User: The target is the nucleoside diphosphate kinase regulator from Paracoccus.

Target sequence: MSKHMTNSRNRPGRQPKIILDQATVHRIESLGQRLYQSNPTLADRLFGELGRARLVSRDKLPANVVSLGRRVTYRDEATGEEKVVVLTSPEDADISQQRISVLTPIGVALLGLSEGAQFGWNDRTGATRSLTVLRVEAAEAVVI

Starting nanobody: EVQLVESGGGLVQAGGSLRLSCVASGITISSATLAWYRQPPGNERDWVATIRRSGTFYADSVKGRFTVSRDNAKNTLYLQMNSLEPEDTATYYCWDPSRQIWGQGTLVTVSS

Predicted structure:
Amino acid sequence: MSKHMTNSRNRPGRQPKIILDQATVHRIESLGQRLYQSNPTLADRLFGELGRARLVSRDKLPANVVSLGRRVTYRDEATGEEKVVVLTSPEDADISQQRISVLTPIGVALLGLSEGAQFGWNDRTGATRSLTVLRVEAAEAVVI
Amino acid sequence: EVQLVESGGGLVQAGGSLRLSCVASGITISSATLAWYRQPPGNERDWVATIRRSGTFYADSVKGRFTVSRDNAKNTLYLQMNSLEPEDTATYYCWDPSRQIWGQGTLVTVSS
């Protein structure tokens, strides 16, 4: 017996506002415009989040907020697995080094979240997916 | 309570036009990112168009035929569909990606 109804996909007010500095927003908007050609659903998620973000000056971006170049420990609530990644621009992505592009489903979900925040969305099948940010820290210099 | 309600669907002959409406309540749409998607019978939901504060974006299959716009006074998103073809037959949905809210849909049937 299925407990999921079509109207359960509407989850107003559950998503925390993300926090970003203006320079990061501009860079991600520039990188992400091409997504409408290949992945318009992800583009809509990305630009929807950017459009409601709380903007701060770069020197006031909290250290515990996910942003480009920071290392994130998160829990994938669908699997219970904890993962450690560095969030990057697409050209710097390297899965073998745990560097994921901001222009991926996980990258969009993590961007701008504070430690302790959870982000949820429905995938193409209507199943609820979510992740929780456990720790945010400055990235190591692995991009040598 | 945030709601999106679509209307304006119906039966139209190929080559015809329809305008769909999506009335928002519980949110202000003036600078929001809002989108139109459609689900053809027996198929997955496909992106149609998105309006952002900075511009509008269209799927290649509808460019030049469909126009998205908004009327801030009525808190309403529109989809003007011209030169309709049978492959445009679908249930059309309004989508707020930041709140992850879908409308209930409005059926458009294009007969040849």

Reply: All structures and binding outcomes here are predicted, not measured.

User: Numbering each chain sequentially, is Thr33→Ile/Phe57→Tyr in the nanobody likely to harm binding?

Reply: Yes, it is predicted to be very harmful. Originally, Thr33 in CDR1 rests against target Gly48, and Phe57 in CDR2 against target Tyr36. With a greasier residue at 33 and an added hydroxyl at 57, the candidate cannot be placed reliably, so neither mutation can be singled out. The starting design stays.

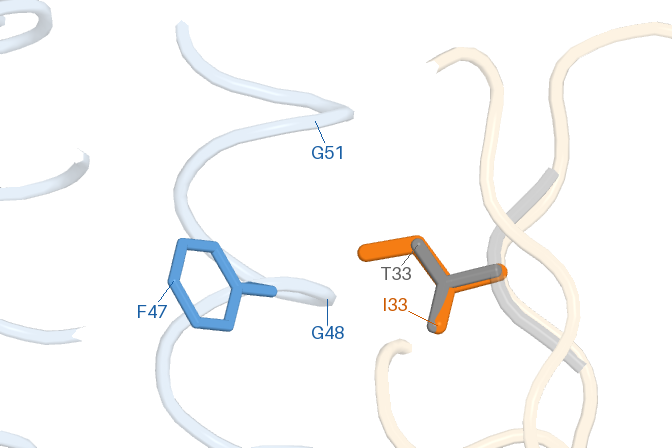
Thr33→Ile is overlaid on the earlier pose near target Phe47, Gly48 and Gly51, with the old side chain gray, the new one orange and target residues blue. Throughout, dashed lines are the polar contacts of just the one model drawn; the text counts only contacts that most of the models share.

User: Say whether Pro97→Leu hurts or helps binding.

Reply: It hurts predicted binding and is dropped. Pro97 in CDR3 sits against target Asp44, while the leucine candidate has no dependable pose. A longer hydrophobic side chain may fit poorly beside that charged helix residue.

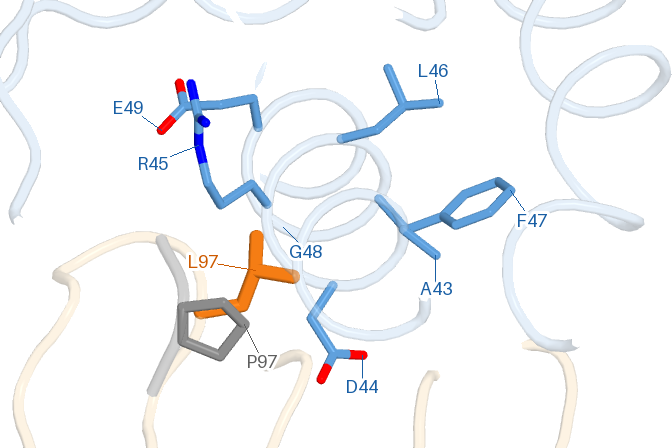
Pro97→Leu is overlaid on the earlier pose beside target Asp44, Arg45 and Gly48.

User: If Thr50→Ser were built, would it beat the best design so far?

Reply: Most likely yes, by a large predicted margin. Thr50 in CDR2 presses against target Tyr36 and Asp44 and hydrogen-bonds to the latter. Serine keeps the bond and the Tyr36 contact but no longer presses on Asp44, suggesting that losing the methyl group relieves crowding. Ser50 is carried forward.

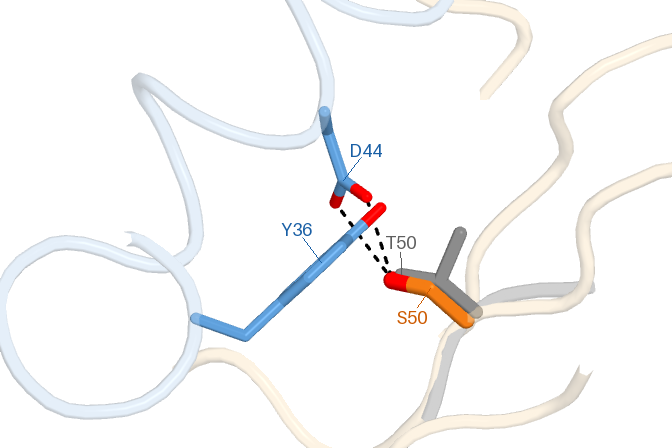
Thr50→Ser is shown with target Tyr36 and Asp44.

User: Does Ala35→Tyr/Phe57→Tyr/Ser98→Thr raise, lower or preserve binding?

Reply: It sharply lowers predicted binding and is discarded. Beforehand, binder Ala35 grazes target Asp44, Phe57 leans on target Tyr36, and Ser98 touches target Gly48 and makes a backbone hydrogen bond to target Gln15. No trustworthy pose emerges afterward. Tyrosine may be too bulky at 35, though any of the three could contribute.

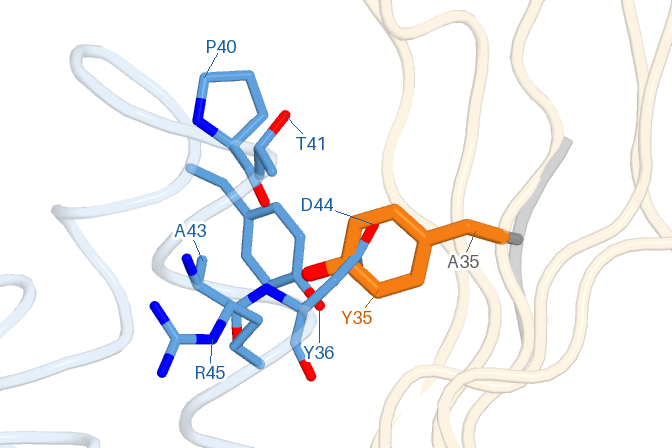
Ala35→Tyr is overlaid on the earlier pose near target Pro40, Thr41 and Asp44.

User: Does Thr33→Tyr/Ile101→Asp help or hurt?

Reply: It hurts badly in the prediction, so neither is kept. In the best design so far, Thr33 touches target Phe47, and Ile101 in CDR3 has no consistent partner. The candidate adds a large ring and a negative charge, but its placement is too uncertain for contacts to explain the loss.

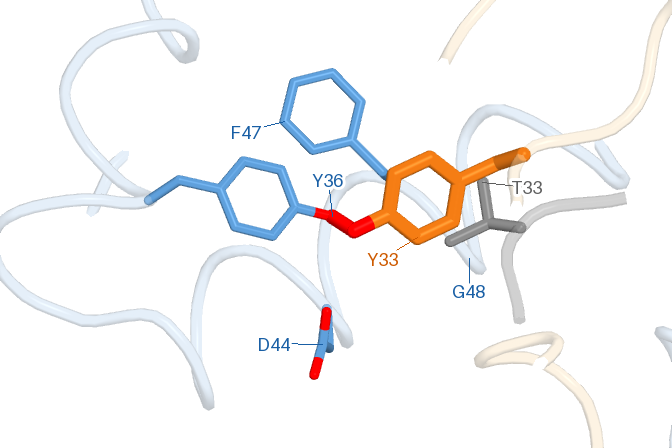
Thr33→Tyr is shown with target Tyr36, Asp44, Phe47 and Gly48.

User: Is Pro97→Ala likely to be harmful?

Reply: No, it is predicted to be neutral. Alanine lies against target Asp44 just as proline does. Given leucine's poorer result, compactness seems to matter more here than the proline ring. With no gain, Pro97 stays.

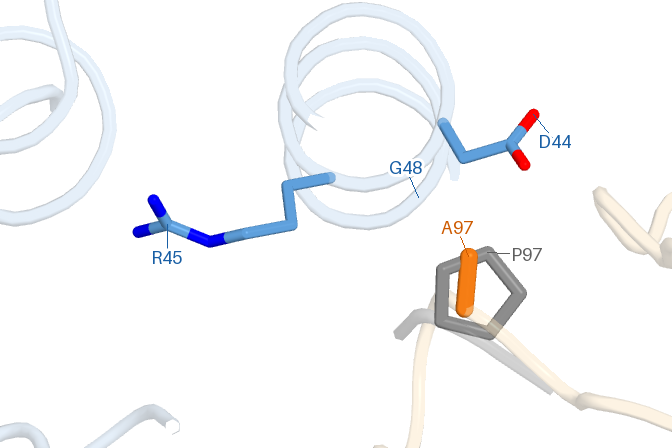
Pro97→Ala is shown with target Asp44, Arg45 and Gly48.

User: Say whether Ser98→Pro hurts or helps.

Reply: It hurts modelled binding, so Ser98 stays. Proline keeps the contact with target Gly48 and adds target Arg52, but the backbone hydrogen bond to target Gln15 disappears. Binder Arg99 also ends up near target Arg52. The lost bond and neighboring positive charges may outweigh the gains, which include binder Thr33 touching target Gly48 and binder Gln100 bonding to the backbone of target Asn122.

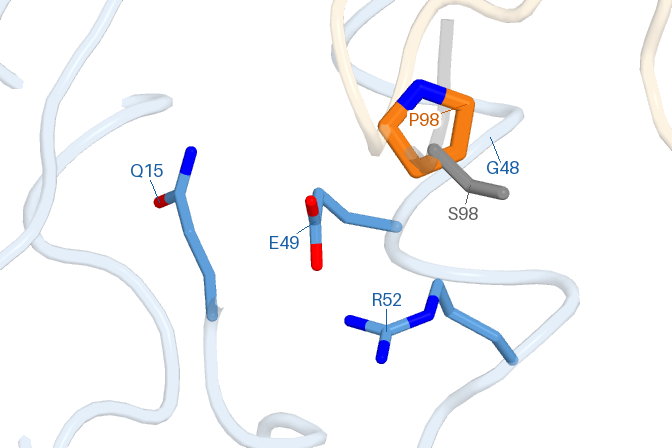
Ser98→Pro is shown with target Gln15, Gly48, Glu49 and Arg52.

User: Would Ser31→Thr/Arg52→Tyr/Ser98→Pro, if built, beat the best design so far?

Reply: Most likely yes: predicted binding improves, and all three are carried forward. Binder Arg52 touches only target Phe47, whereas Tyr52 lies against target Glu29, Phe47 and Leu50 and hydrogen-bonds to Glu29. A ring tipped with a hydroxyl plausibly suits this hydrophobic patch with an acidic edge. The pose shifts, binder Arg53 forms a salt bridge with target Glu29, and binder Thr33 meets target Gly48.

Position 31 has no lasting contact either way, and Pro98 again trades the bond to target Gln15 for contact with target Arg52. Since proline alone does worse, the gain appears to need one or both companions, but neither is tested separately.

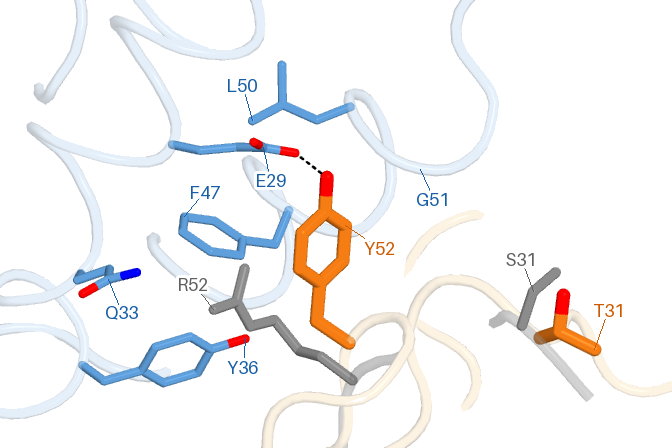
Arg52→Tyr and Ser31→Thr are shown with target Glu29, Phe47 and Leu50.

User: Indicate whether Thr33→Tyr/Pro97→Tyr raises, lowers or preserves binding.

Reply: It lowers computed binding and is set aside. Thr33 hydrogen-bonds to the backbone of target Phe47, while Tyr33 bonds to target Tyr36 and Asp44 instead. Tyr97 extends proline's contact with target Asp44 to Arg45, Gly48 and Glu49, bonding to the last. The pose shifts, and although binder Arg53 and Trp95 gain hydrogen bonds, binder Tyr37 and Ser50 lose theirs to target Asp44. The large rings seem to displace more valuable interactions than they add.

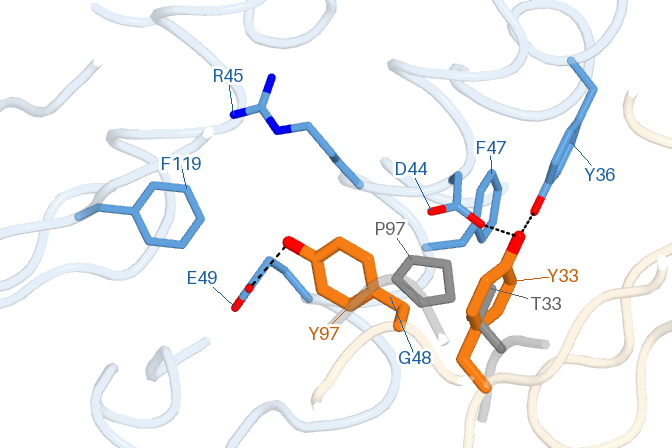
Thr33→Tyr and Pro97→Tyr are shown with target Tyr36, Asp44, Phe47 and Glu49.

User: Does Thr33→Leu/Ser50→Asp/Phe57→Pro help or hurt?

Reply: It is expected to hurt greatly and is rejected. No reliable pose results, so only the old contacts offer clues. Leucine lacks the hydroxyl that Thr33 can offer the backbone of target Phe47, Asp50 would put a negative charge beside target Asp44, and proline removes the aromatic ring lying on target Tyr36 and Phe47. Each could contribute.

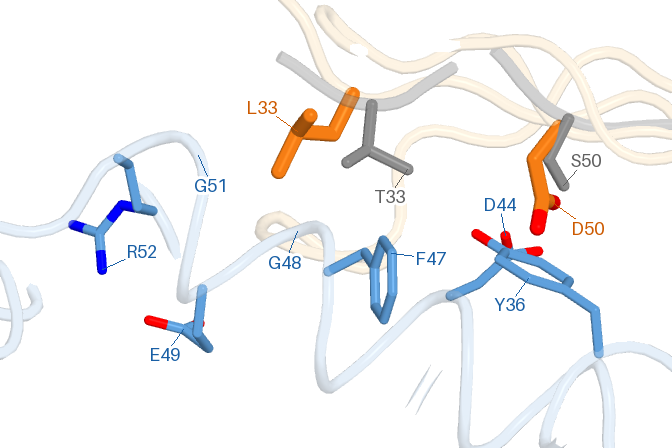
Thr33→Leu and Ser50→Asp are overlaid on the earlier pose near target Tyr36, Asp44 and Phe47.

User: Is Ala32→Tyr/Thr33→Ser/Trp95→Leu likely to be harmful?

Reply: Yes, predicted binding falls, and none is kept. Tyr32 reaches target Gly51, where alanine has no regular contact. Ser33, however, only brushes the helix, losing threonine's bond to target Phe47 and its fit against Gly48. Both tryptophan and leucine at 95 merely graze target Asp44. A looser fit at 33 is a plausible cause, but it is not isolated.

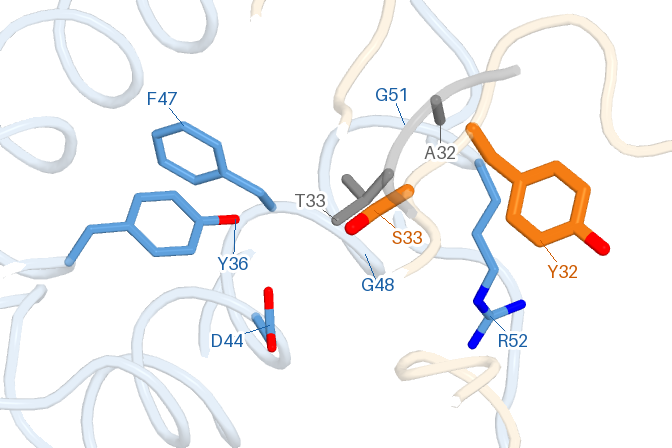
Thr33→Ser and Ala32→Tyr are shown with target Phe47, Gly48 and Gly51.

User: Say whether Gly55→Ser/Arg99→Asn hurts or helps.

Reply: It helps predicted binding, and both are carried forward. Position 55 in CDR2 has no stable target contact before or after. Arg99 in CDR3 has none either, but Asn99 makes a backbone hydrogen bond to Arg11 in a target loop. Removing a positive charge may ease the approach to that arginine, though Ser55 could also matter indirectly.

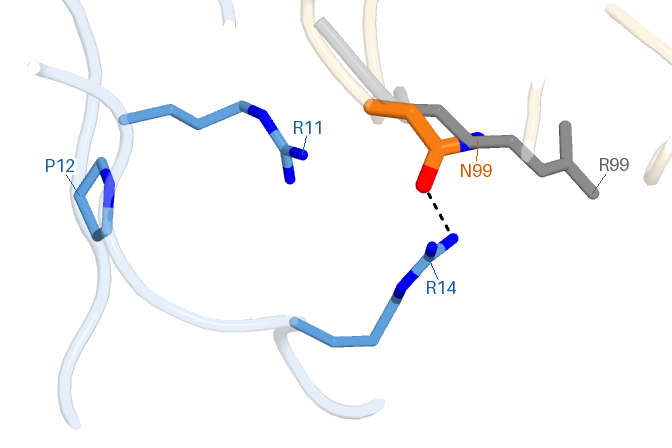
Arg99→Asn is shown with target Arg11, Pro12 and Arg14.

User: If built, would Ser50→Gly/Tyr52→Phe/Phe57→Ala beat the best design so far?

Reply: Probably not; it is predicted to fall short and is dropped. Gly50 loses serine's contacts with target Tyr36 and Asp44. Phe52 touches target Tyr36 and Phe47 but has no hydroxyl for Glu29. Ala57 keeps target Gln33 and loses Tyr36. The pose shifts, giving binder Arg53 new hydrogen bonds while binder Thr33 and Tyr37 lose theirs to target Phe47 and Thr41, respectively. All three trims remove contacts, so the cost may be shared.

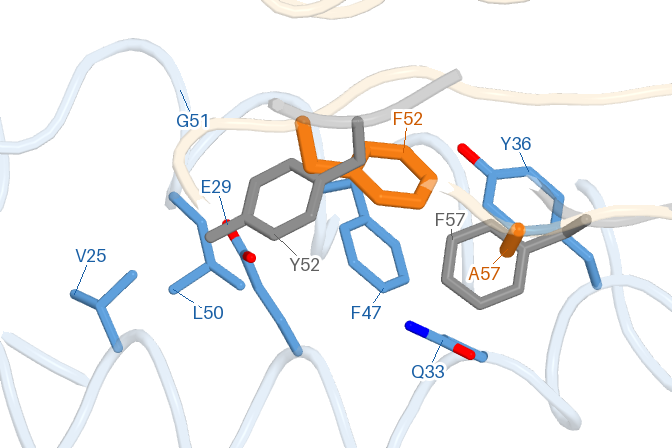
Tyr52→Phe and Phe57→Ala are shown with target Glu29, Gln33, Tyr36 and Phe47.

User: Does Ala35→Val raise, lower or preserve binding?

Reply: It lowers modelled binding, so Ala35 stays. Alanine only skims target Asp44, while valine presses against it. Binder Tyr37 loses its hydrogen bond to that aspartate, and binder Gln100 loses its bond to the backbone of target Asn122. Extra bulk probably disturbs the polar contacts around Asp44, which also fits the earlier candidate carrying Tyr35.

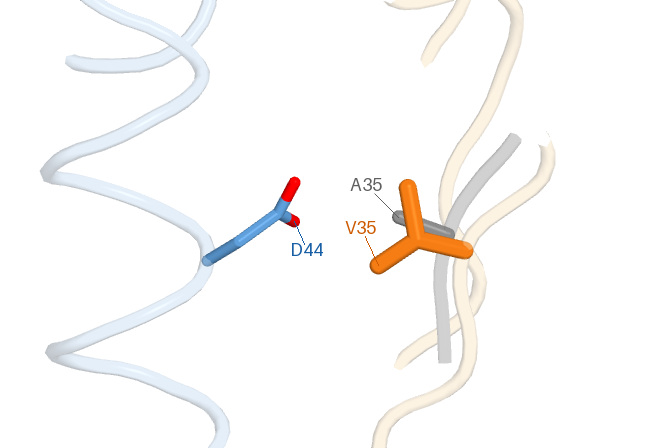
Ala35→Val is shown with target Asp44.

User: Does Tyr58→Phe help or hurt?

Reply: Neither; predicted binding is about the same, and Tyr58 stays. This CDR2 tyrosine makes a backbone hydrogen bond to target Gln37, which phenylalanine scarcely contacts. Neither that bond nor the hydroxyl appears to contribute much.

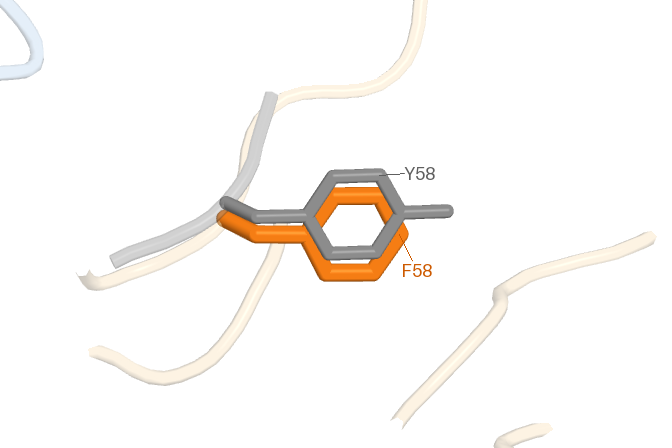
Tyr58→Phe is shown with no target residue near enough to draw.

User: Which design is best overall, and what does this target want from a binder?

Reply: The best carries Ser31→Thr/Thr50→Ser/Arg52→Tyr/Gly55→Ser/Ser98→Pro/Arg99→Asn. It is predicted to bind far better than the start, with a confidently modelled interface.

Its sequence: EVQLVESGGGLVQAGGSLRLSCVASGITISTATLAWYRQPPGNERDWVASIYRSSTFYADSVKGRFTVSRDNAKNTLYLQMNSLEPEDTATYYCWDPPNQIWGQGTLVTVSS

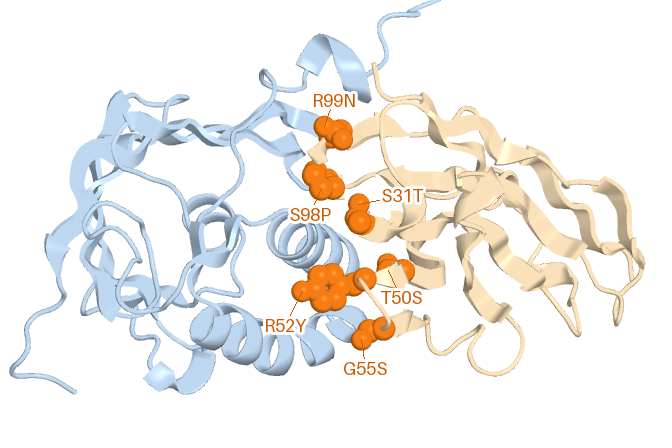
The final complex shows the target in pale blue and the binder in pale orange, with side chains that differ from the start as orange spheres.

Reply: The predictions favor uncrowded hydrogen bonding around target Asp44, supplied by binder Ser50 and framework Tyr37, which also bonds to target Thr41. Serine at 50 is the clearest single gain. Nearby binder residues do best when compact: alanine at 35, and proline or alanine at 97.

They also favor aromatic side chains along the helical surface, with binder Trp47 on target Tyr36 and Pro40, Phe57 on target Gln33 and Tyr36, and Tyr52 on target Phe47 and Leu50. Binder Tyr52 and Arg53 give target Glu29 a hydroxyl and a positive charge, while Thr33 fits against target Phe47 and Gly48. In CDR3, Pro98 meets target Gly48 and Arg52, neutral Asn99 bonds to target Arg11, and Gln100 engages the target strand from Gly120 to Asn122. These preferences rest on contacts or grouped mutations and are less certain, and Pro98 is unfavorable when introduced alone.

The predictions argue against bulk at binder positions 35 and 97 and, more tentatively, against replacing Thr33 or Phe57 or placing an acid at 50. Added contacts do not appear to pay when they cost the existing hydrogen bonds to target Asp44.